Student: What is the target, and where does the binder sit?

Tutor: It is a Shewanella transcription elongation factor, possibly just one domain. The site spans helices, strands and loops, mixing hydrophobic and polar side chains. The structures and binding effects here may be plausible, but all are computed, not measured.

Student: The target sequence is: MSRNKASLQQQIIEVLNQLQSVAKQAANQAHVTATHSESIARSKYETFGLEASYLAHGQTHRVAQLQQDIRTIGAMPVCHYTEDDAIDIGALVFVEDQAQMVQALFVSPCAGGVKVSFDCTLFDTDLAVNEVMLITPQSPLGQALMGQYLDEPLTIQLGNSCKLLEIIAVF

The starting 75-residue minibinder is: QNFYNFPLIDEFLGDAAFLATLAKSEEELEEVEEDLVDWFKEELEKEVEDEEEKEKLTFNFRFFLKEFFKDFKNR

In silico complex, binder last:
């Protein structure tokens, strides 16, 4: 139980190290080879066209940011949340939409948007989810989750859009 | 001029990807786009004072989101 949350947080650090390694390669490219660019393109963001943005902009800044993120998450305690706990930093939250699609969200102090492969059936055999996305309290999604409880209706308000979700599990 | 150096860009992308999975129509995806643009504008007010620069960055961010959502939906 607690070992699964620690394993998740370790996997987050490993993914951040991989992302930092990729960013370092991009930052050093006066002469990026097609092989490295193709390897980067097949990683986390391969189909969004974002690899050109990585190569064109600010990769040195991204290396420094990822280093700080690794330090911040590496210093985090492994937090454990139950149905009696308000969602806060360190919670792993499972949300279900009206189409009964389940997504796993980790409330992180940083590195929002990062996706991590993790077998979530290790937390509950009914949670057939294999990916966890980091969110921070500062984003609209993070703001909607902070302070909420298991089984509470979750409403995400973005302008005129109202998305209704349910928090079905927390760890 | 380059919004890629703007703080929180990775968070914008993460929320964009998540919210796109919730959109069931082109209309809903456009609403997600507008909400993200509004969020981006709020963060710009904290970092940039020049109105012309804010308008330029906002236009570039909106254009990026349209391309981002095209690629996301084509998967």
């Amino acid at each position: 139980m607690s070992r699964n949350k620690a394993s998740l947080q370790q996997q987050i650090i490993e993914v951040l190290n991989q992302l930092q390694s990729v960013a370092k390669q991009a930052a050093n490219q006066a002469h990026v080879t097609a092989t490295h660019s193709e390897s980067i393109a097949r990683s986390k963001y391969e189909t969004f066209g974002l690899e050109a943005s990585y190569l064109a902009h600010g990769q040195t800044h991204r290396v420094a940011q990822l280093q700080q993120d690794i330090r911040t998450i590496g210093a985090m305690p492994v937090c454990h949340y139950t149905e009696d706990d308000a969602i806060d930093i360190g919670a792993l939250v499972f949300v279900e939409d009206q189409a009964q699609m389940v997504q796993a969200l980790f409330v992180s102090p940083c590195a929002g948007g990062v996706k991590v492969s993790f077998d979530c059936t290790l937390f509950d055999t009914d949670l057939a989810v294999n990916e966890v996305m980091l969110i921070t309290p500062q984003s609209p999604l993070g703001q909607a989750l902070m302070g909420q409880y298991l089984d509470e209706p979750l409403t995400i308000q973005l302008g005129n859009s109202c998305k209704l979700l349910e928090i079905i599990a927390v760890f | 001029q380059n919004f890629y150096n703007f703080p929180l860009i990775d968070e914008f992308l993460g929320d964009a990807a998540f919210l796109a999975t919730l959109a069931k129509s082109e209309e809903e995806l456009e609403e997600v786009e507008e909400d993200l643009v509004d969020w981006f504008k709020e963060e710009l007010e904290k970092e940039v004072e020049d109105e012309e620069e804010k308008e330029k960055l906002t236009f570039n961010f909106r254009f990026f989101l349209k391309e981002f959502f095209k690629d996301f939906k084509n998967r």

Each step changes the best binder so far, the template. What does N2->H + G14->I + F18->R do?

Tutor: Predicted affinity is much lower, and no reliable pose emerges. Binder F18, in helix 1, had nestled among target V95, Q103, L105, M133, L141 and L165. A charge probably suits that mostly hydrophobic patch poorly, though the other changes may contribute.

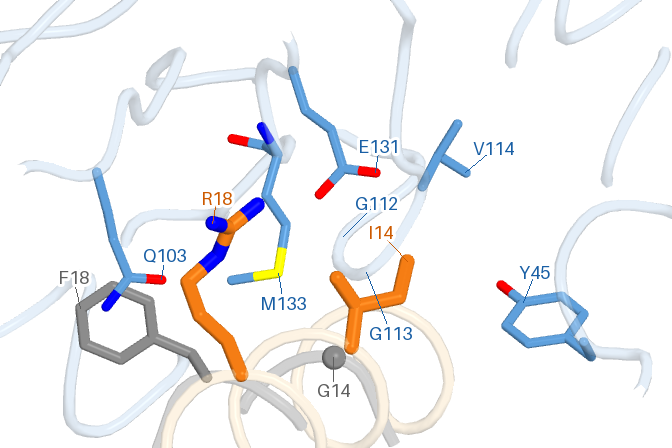
F18->R + G14->I laid onto the template's pose near target Q103, G113 and M133, with old side chains gray, new ones orange and target residues blue. Each close-up shows one of several predicted models, with close polar atoms joined by dashes; the discussion ignores those that don't recur across predictions.

Student: And D10->E + E11->D?

Tutor: Predicted affinity is lower, with the binder's placement uncertain. In the template, D10 forms a salt bridge with target R62, and E11 hydrogen-bonds to target T136. Both charges are preserved, so side-chain reach may matter.

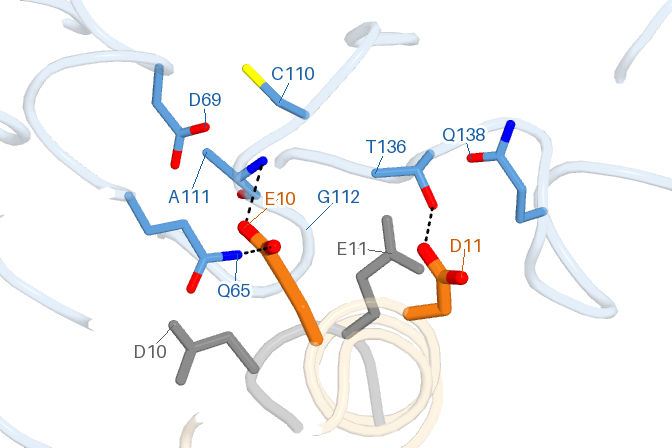
D10->E + E11->D near target Q65, G112 and T136.

Student: What about D15->Q + D35->F + W39->Y?

Tutor: Predicted affinity is higher, making this the template. The pose shifts. Binder Q15 keeps the hydrogen bonds to target S139 and the L141 backbone while adding packing there. In helix 2, F35 trades a bond to the target's G159 backbone for contact with its P140 and L158, and binder Y39 stays on that proline. Fuller hydrophobic coverage plausibly helps, but no change is isolated.

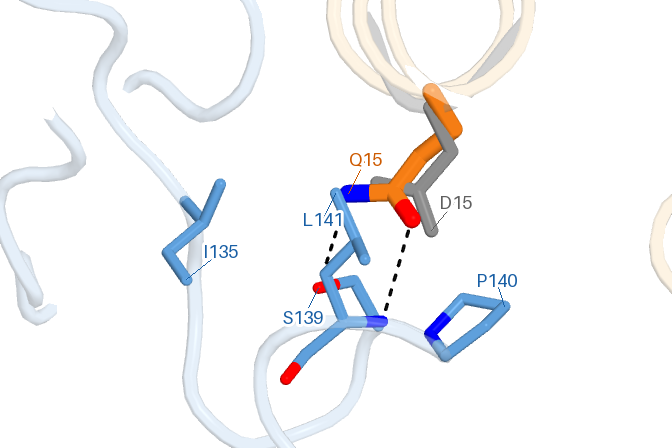
D15->Q beside target S139, P140 and L141.

Student: How does D10->E + E11->R fare?

Tutor: It gives much lower predicted affinity and no dependable pose. Binder E11 had hydrogen-bonded to target T136 and S139. Arginine, longer and positive, probably cannot replace an acceptor there.

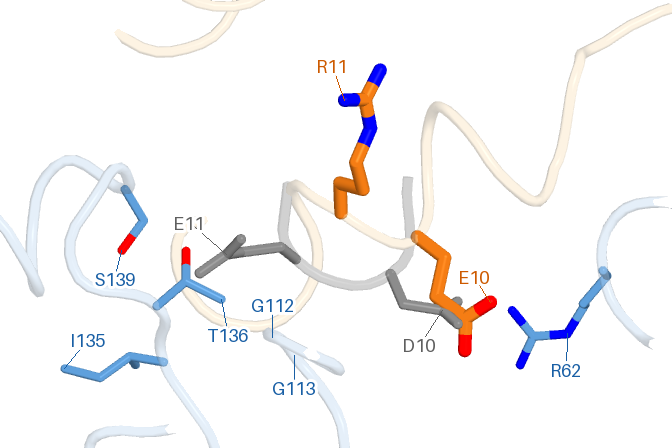
D10->E + E11->R laid onto the template's pose near target R62, T136 and S139.

Student: And D10->E + L19->F + A23->V?

Tutor: Predicted affinity rises, and all three carry forward. Binder E10 retains the bridge to target R62. Where L19 touched target I156, F19 also reaches target P140 and L141, while binder V23 only grazes the surface. The larger ring is a plausible contributor.

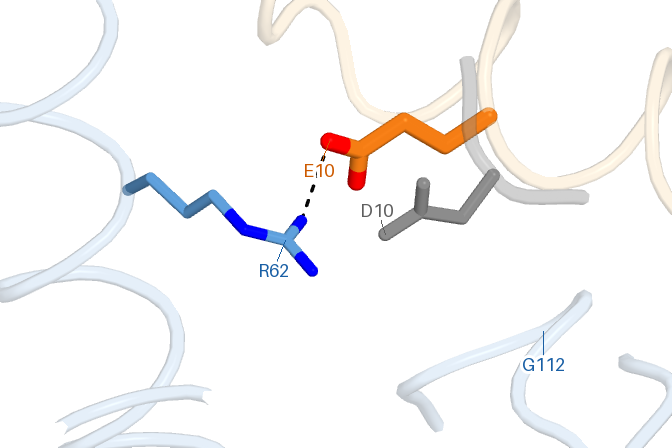
D10->E near target R62 and G112.

Student: What follows from E11->D + E31->V?

Tutor: Higher predicted affinity, and a new template. As the pose shifts, binder D11 gives up bonds to target T136 and S139 and gains a backbone bond with target G112. Binder V31 loses the bond to target S161 but stays on target L158, a natural partner for valine. E11->D also appeared in a losing step, so context seems to matter.

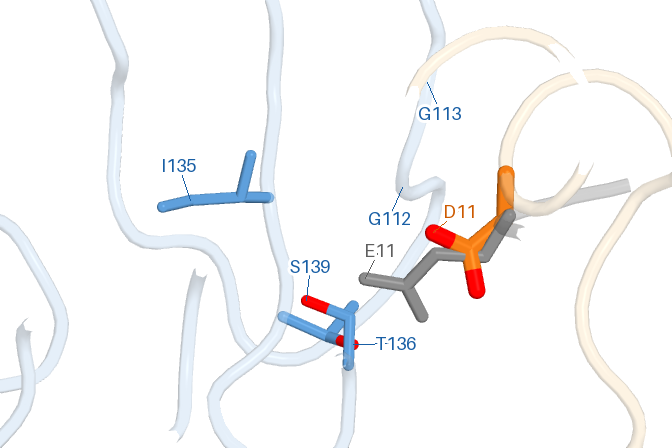
E11->D near target G112, T136 and S139.

Student: What about F6->Y + E43->A + F64->P?

Tutor: Predicted affinity is lower. The binder moves, its early loop loses backbone bonds to target Q65, and its position 64 leaves target F48. Proline may also distort helix 3.

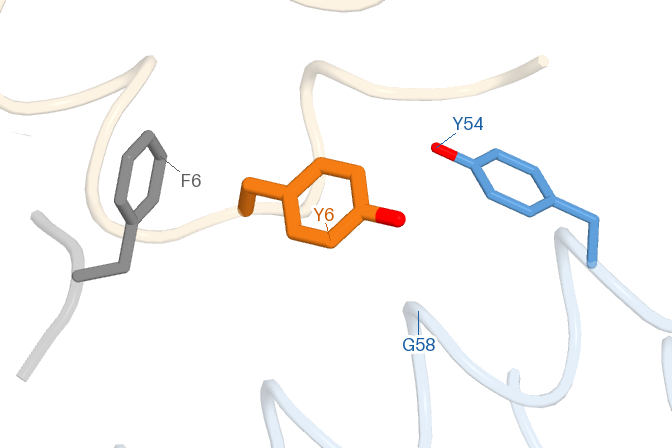
F6->Y near target Y54 and G58, with the old binder laid onto the new pose.

Student: And E10->K + F63->M?

Tutor: Predicted affinity falls sharply. The salt bridge gives way to binder K10 sitting near the equally positive target R62, which suggests repulsion. The pose also moves, and binder M63 loses hold of target F48.

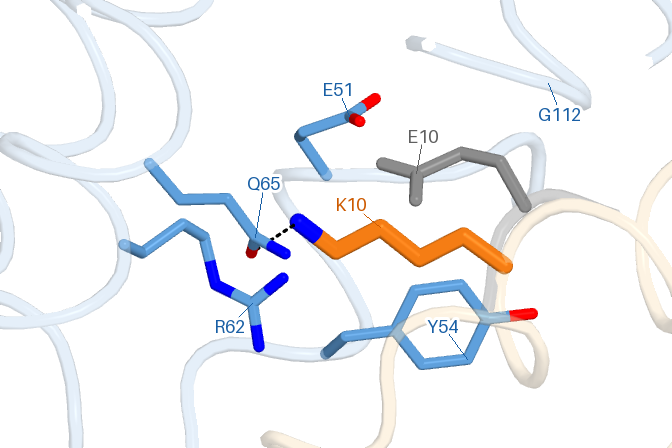
E10->K near target R62 and Q65, with the old binder laid onto the new pose.

Student: What does F63->E + F72->V do?

Tutor: Predicted affinity is higher, so this becomes the template. Binder E63 still rests on target F48, now joined by binder E67. Binder E28 and Y39 gain contacts with target L158 and Q138, respectively. Position 72 has no lasting contact either way, and the contacts don't reveal which change helps.

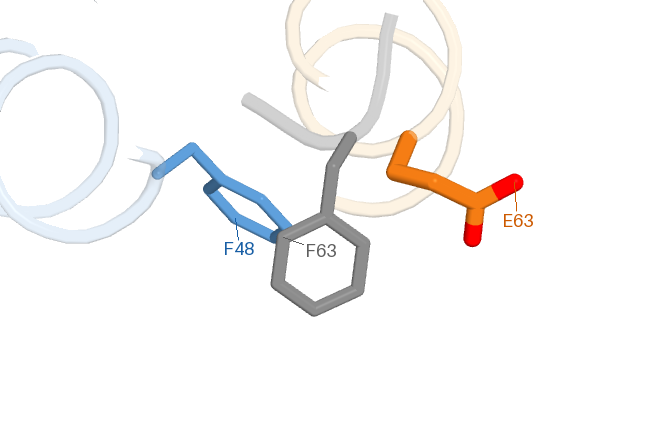
F63->E beside target F48.

Student: How about V31->E + N60->S?

Tutor: That makes predicted affinity much lower. In a shifted pose, binder E31 swaps packing on target L158 for a hydrogen bond to target S161. Binder S60 loses asparagine's bond to the target's F48 backbone and its packing on target F48 and L50. Either loss could matter.

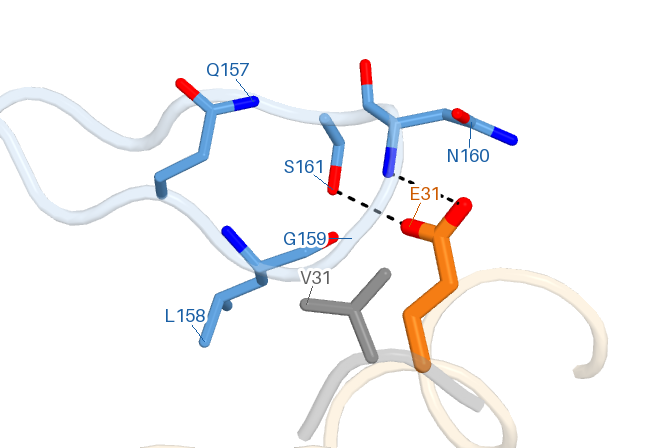
V31->E near target L158 and S161.

Student: And V31->E + V32->L + F69->L?

Tutor: Again predicted affinity is much lower, and the pose moves. Binder E31 leaves target L158 for target N160 and S161. Binder L32 keeps touching that leucine, and position 69 stays off the interface. The new hydrogen bonds apparently don't repay the lost packing.

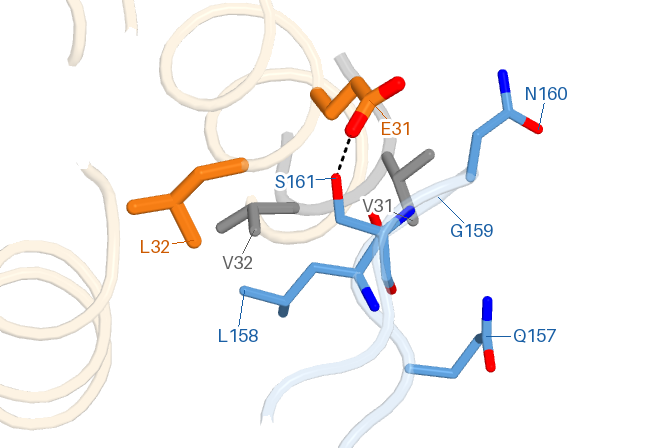
V31->E + V32->L near target L158, N160 and S161.

Student: What about V31->E + E42->K + F69->L?

Tutor: Predicted affinity is lower. Binder E31 again exchanges target L158 for target S161, and the shift pulls binder F19 off target L141. Neither other changed position steadily touches the target, and the contacts don't explain the milder drop.

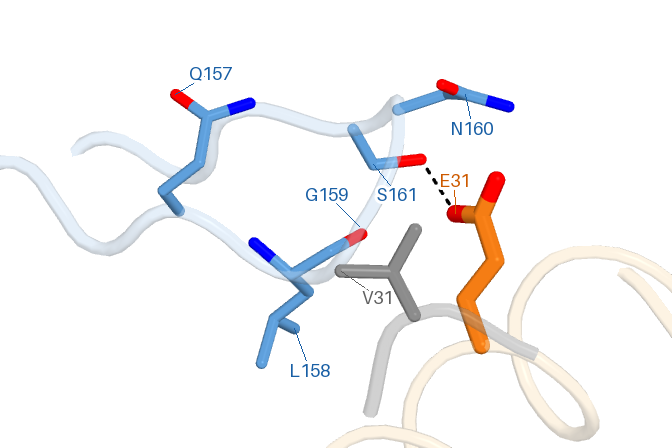
V31->E beside target L158, G159 and S161.

Student: How does Y4->F + L44->V fare?

Tutor: It lowers predicted affinity. Binder F4 gains contact with target G58, while V44, like the leucine, has none that lasts. The pose shifts, separating binder F6 from target L55 and binder F64 from target L50, which may outweigh the gain.

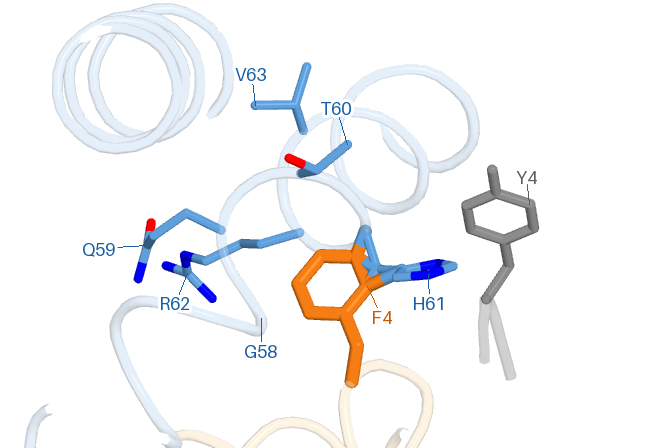
Y4->F near target G58 and R62, with the old binder laid onto the new pose.

Student: And Y4->M + V31->E + D71->E?

Tutor: Predicted affinity is far lower. Binder M4 gains a backbone bond to target Y54, but binder E71 loses the salt bridge with target K44. Binder positions 28, 31 and 32 all leave target L158. Every step containing V31->E has lost ground, which implicates it, although it never came alone.

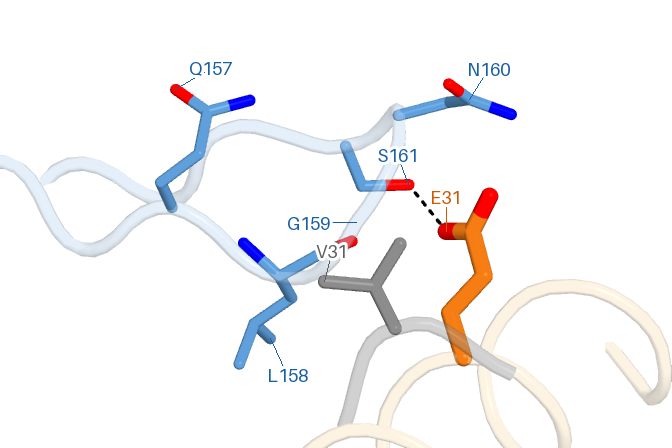
V31->E near target Q157, L158 and S161.

Student: What does Q15->M + F18->V do?

Tutor: Predicted affinity drops steeply, leaving no trustworthy pose. Methionine lacks glutamine's amide for bonding to the target's S139 loop, and valine is probably too small to span the patch around target V95 and L165.

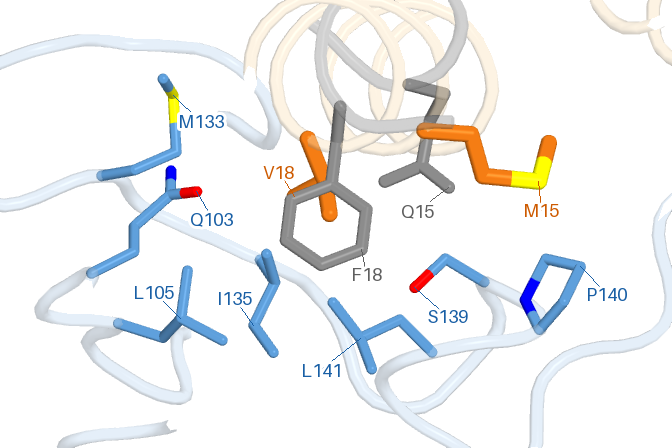
Q15->M + F18->V near target Q103, S139 and L141.

Student: And F6->N + L8->Q?

Tutor: Predicted affinity is lower. These binder loop residues lose their packing on target L55 and Q65, respectively, suggesting that hydrophobic side chains serve better here than amides.

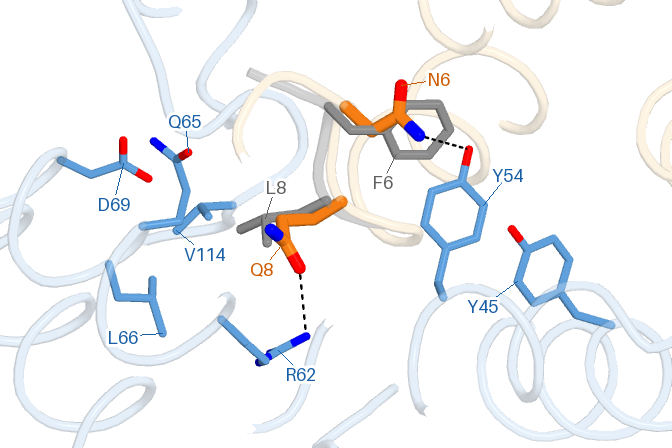
F6->N + L8->Q near target Y54, R62 and Q65.

Student: What about F6->V + L13->W + Y39->V?

Tutor: Much lower predicted affinity results, and the binder cannot be placed reliably. Its F6 had touched target L55, its L13 target A41 and R42, and its Y39 target Q138 through P140. The valines may fall short, and tryptophan may crowd its neighbors.

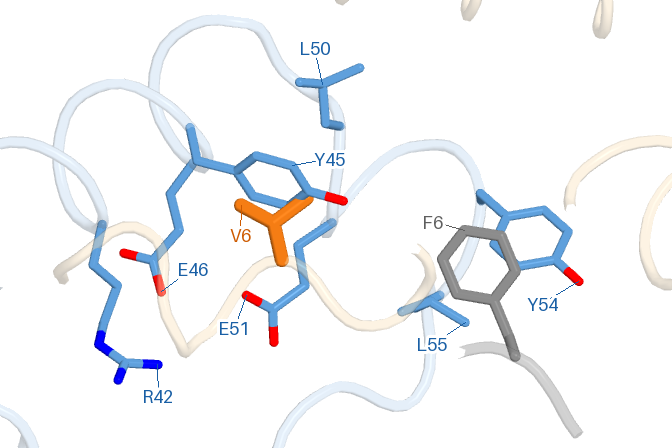
F6->V laid onto the template's pose near target Y54 and L55.

Student: Which design is best overall?

Tutor: The template reached with F63->E + F72->V, which has a confident modelled interface and much higher predicted affinity than the start. It carries D10->E + E11->D + D15->Q + L19->F + A23->V + E31->V + D35->F + W39->Y + F63->E + F72->V.

Its sequence is: QNFYNFPLIEDFLGQAAFFATLVKSEEELEVVEEFLVDYFKEELEKEVEDEEEKEKLTFNFREFLKEFFKDVKNR

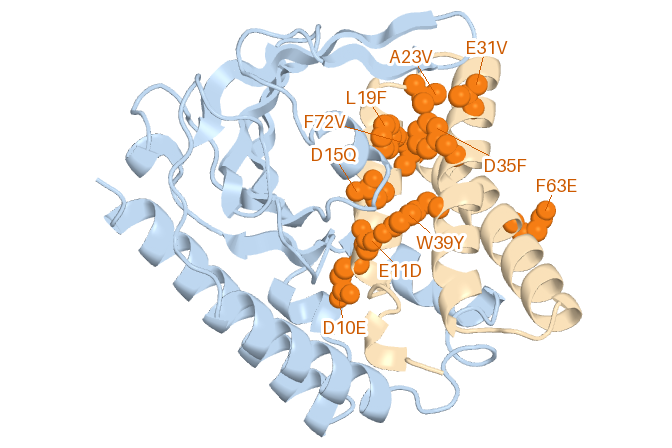
The final complex, with the target pale blue, the binder pale orange and side chains that differ from the start as orange spheres.

Student: So what does this target want from a binder?

Tutor: The changes came in groups, so these preferences are inferred. On helix 1, the predictions favor an acid at 10 facing target R62, aspartate at 11 in this setting, glutamine at 15 bonding to the target's S139 loop, and phenylalanines at 18 and 19 around target L141. On helix 2, they favor valine at 31 against target L158 and aromatic rings at 35 and 39 over target P140.

They also favor keeping the binder's hydrophobic F6, L8 and L13, its N60 and F64 against target F48, and its D71 paired with target K44. They disfavor positive charges at binder positions 10, 11 and 18, glutamate at 31, proline at 64, and shrinking the rings at 18 and 39 to valine.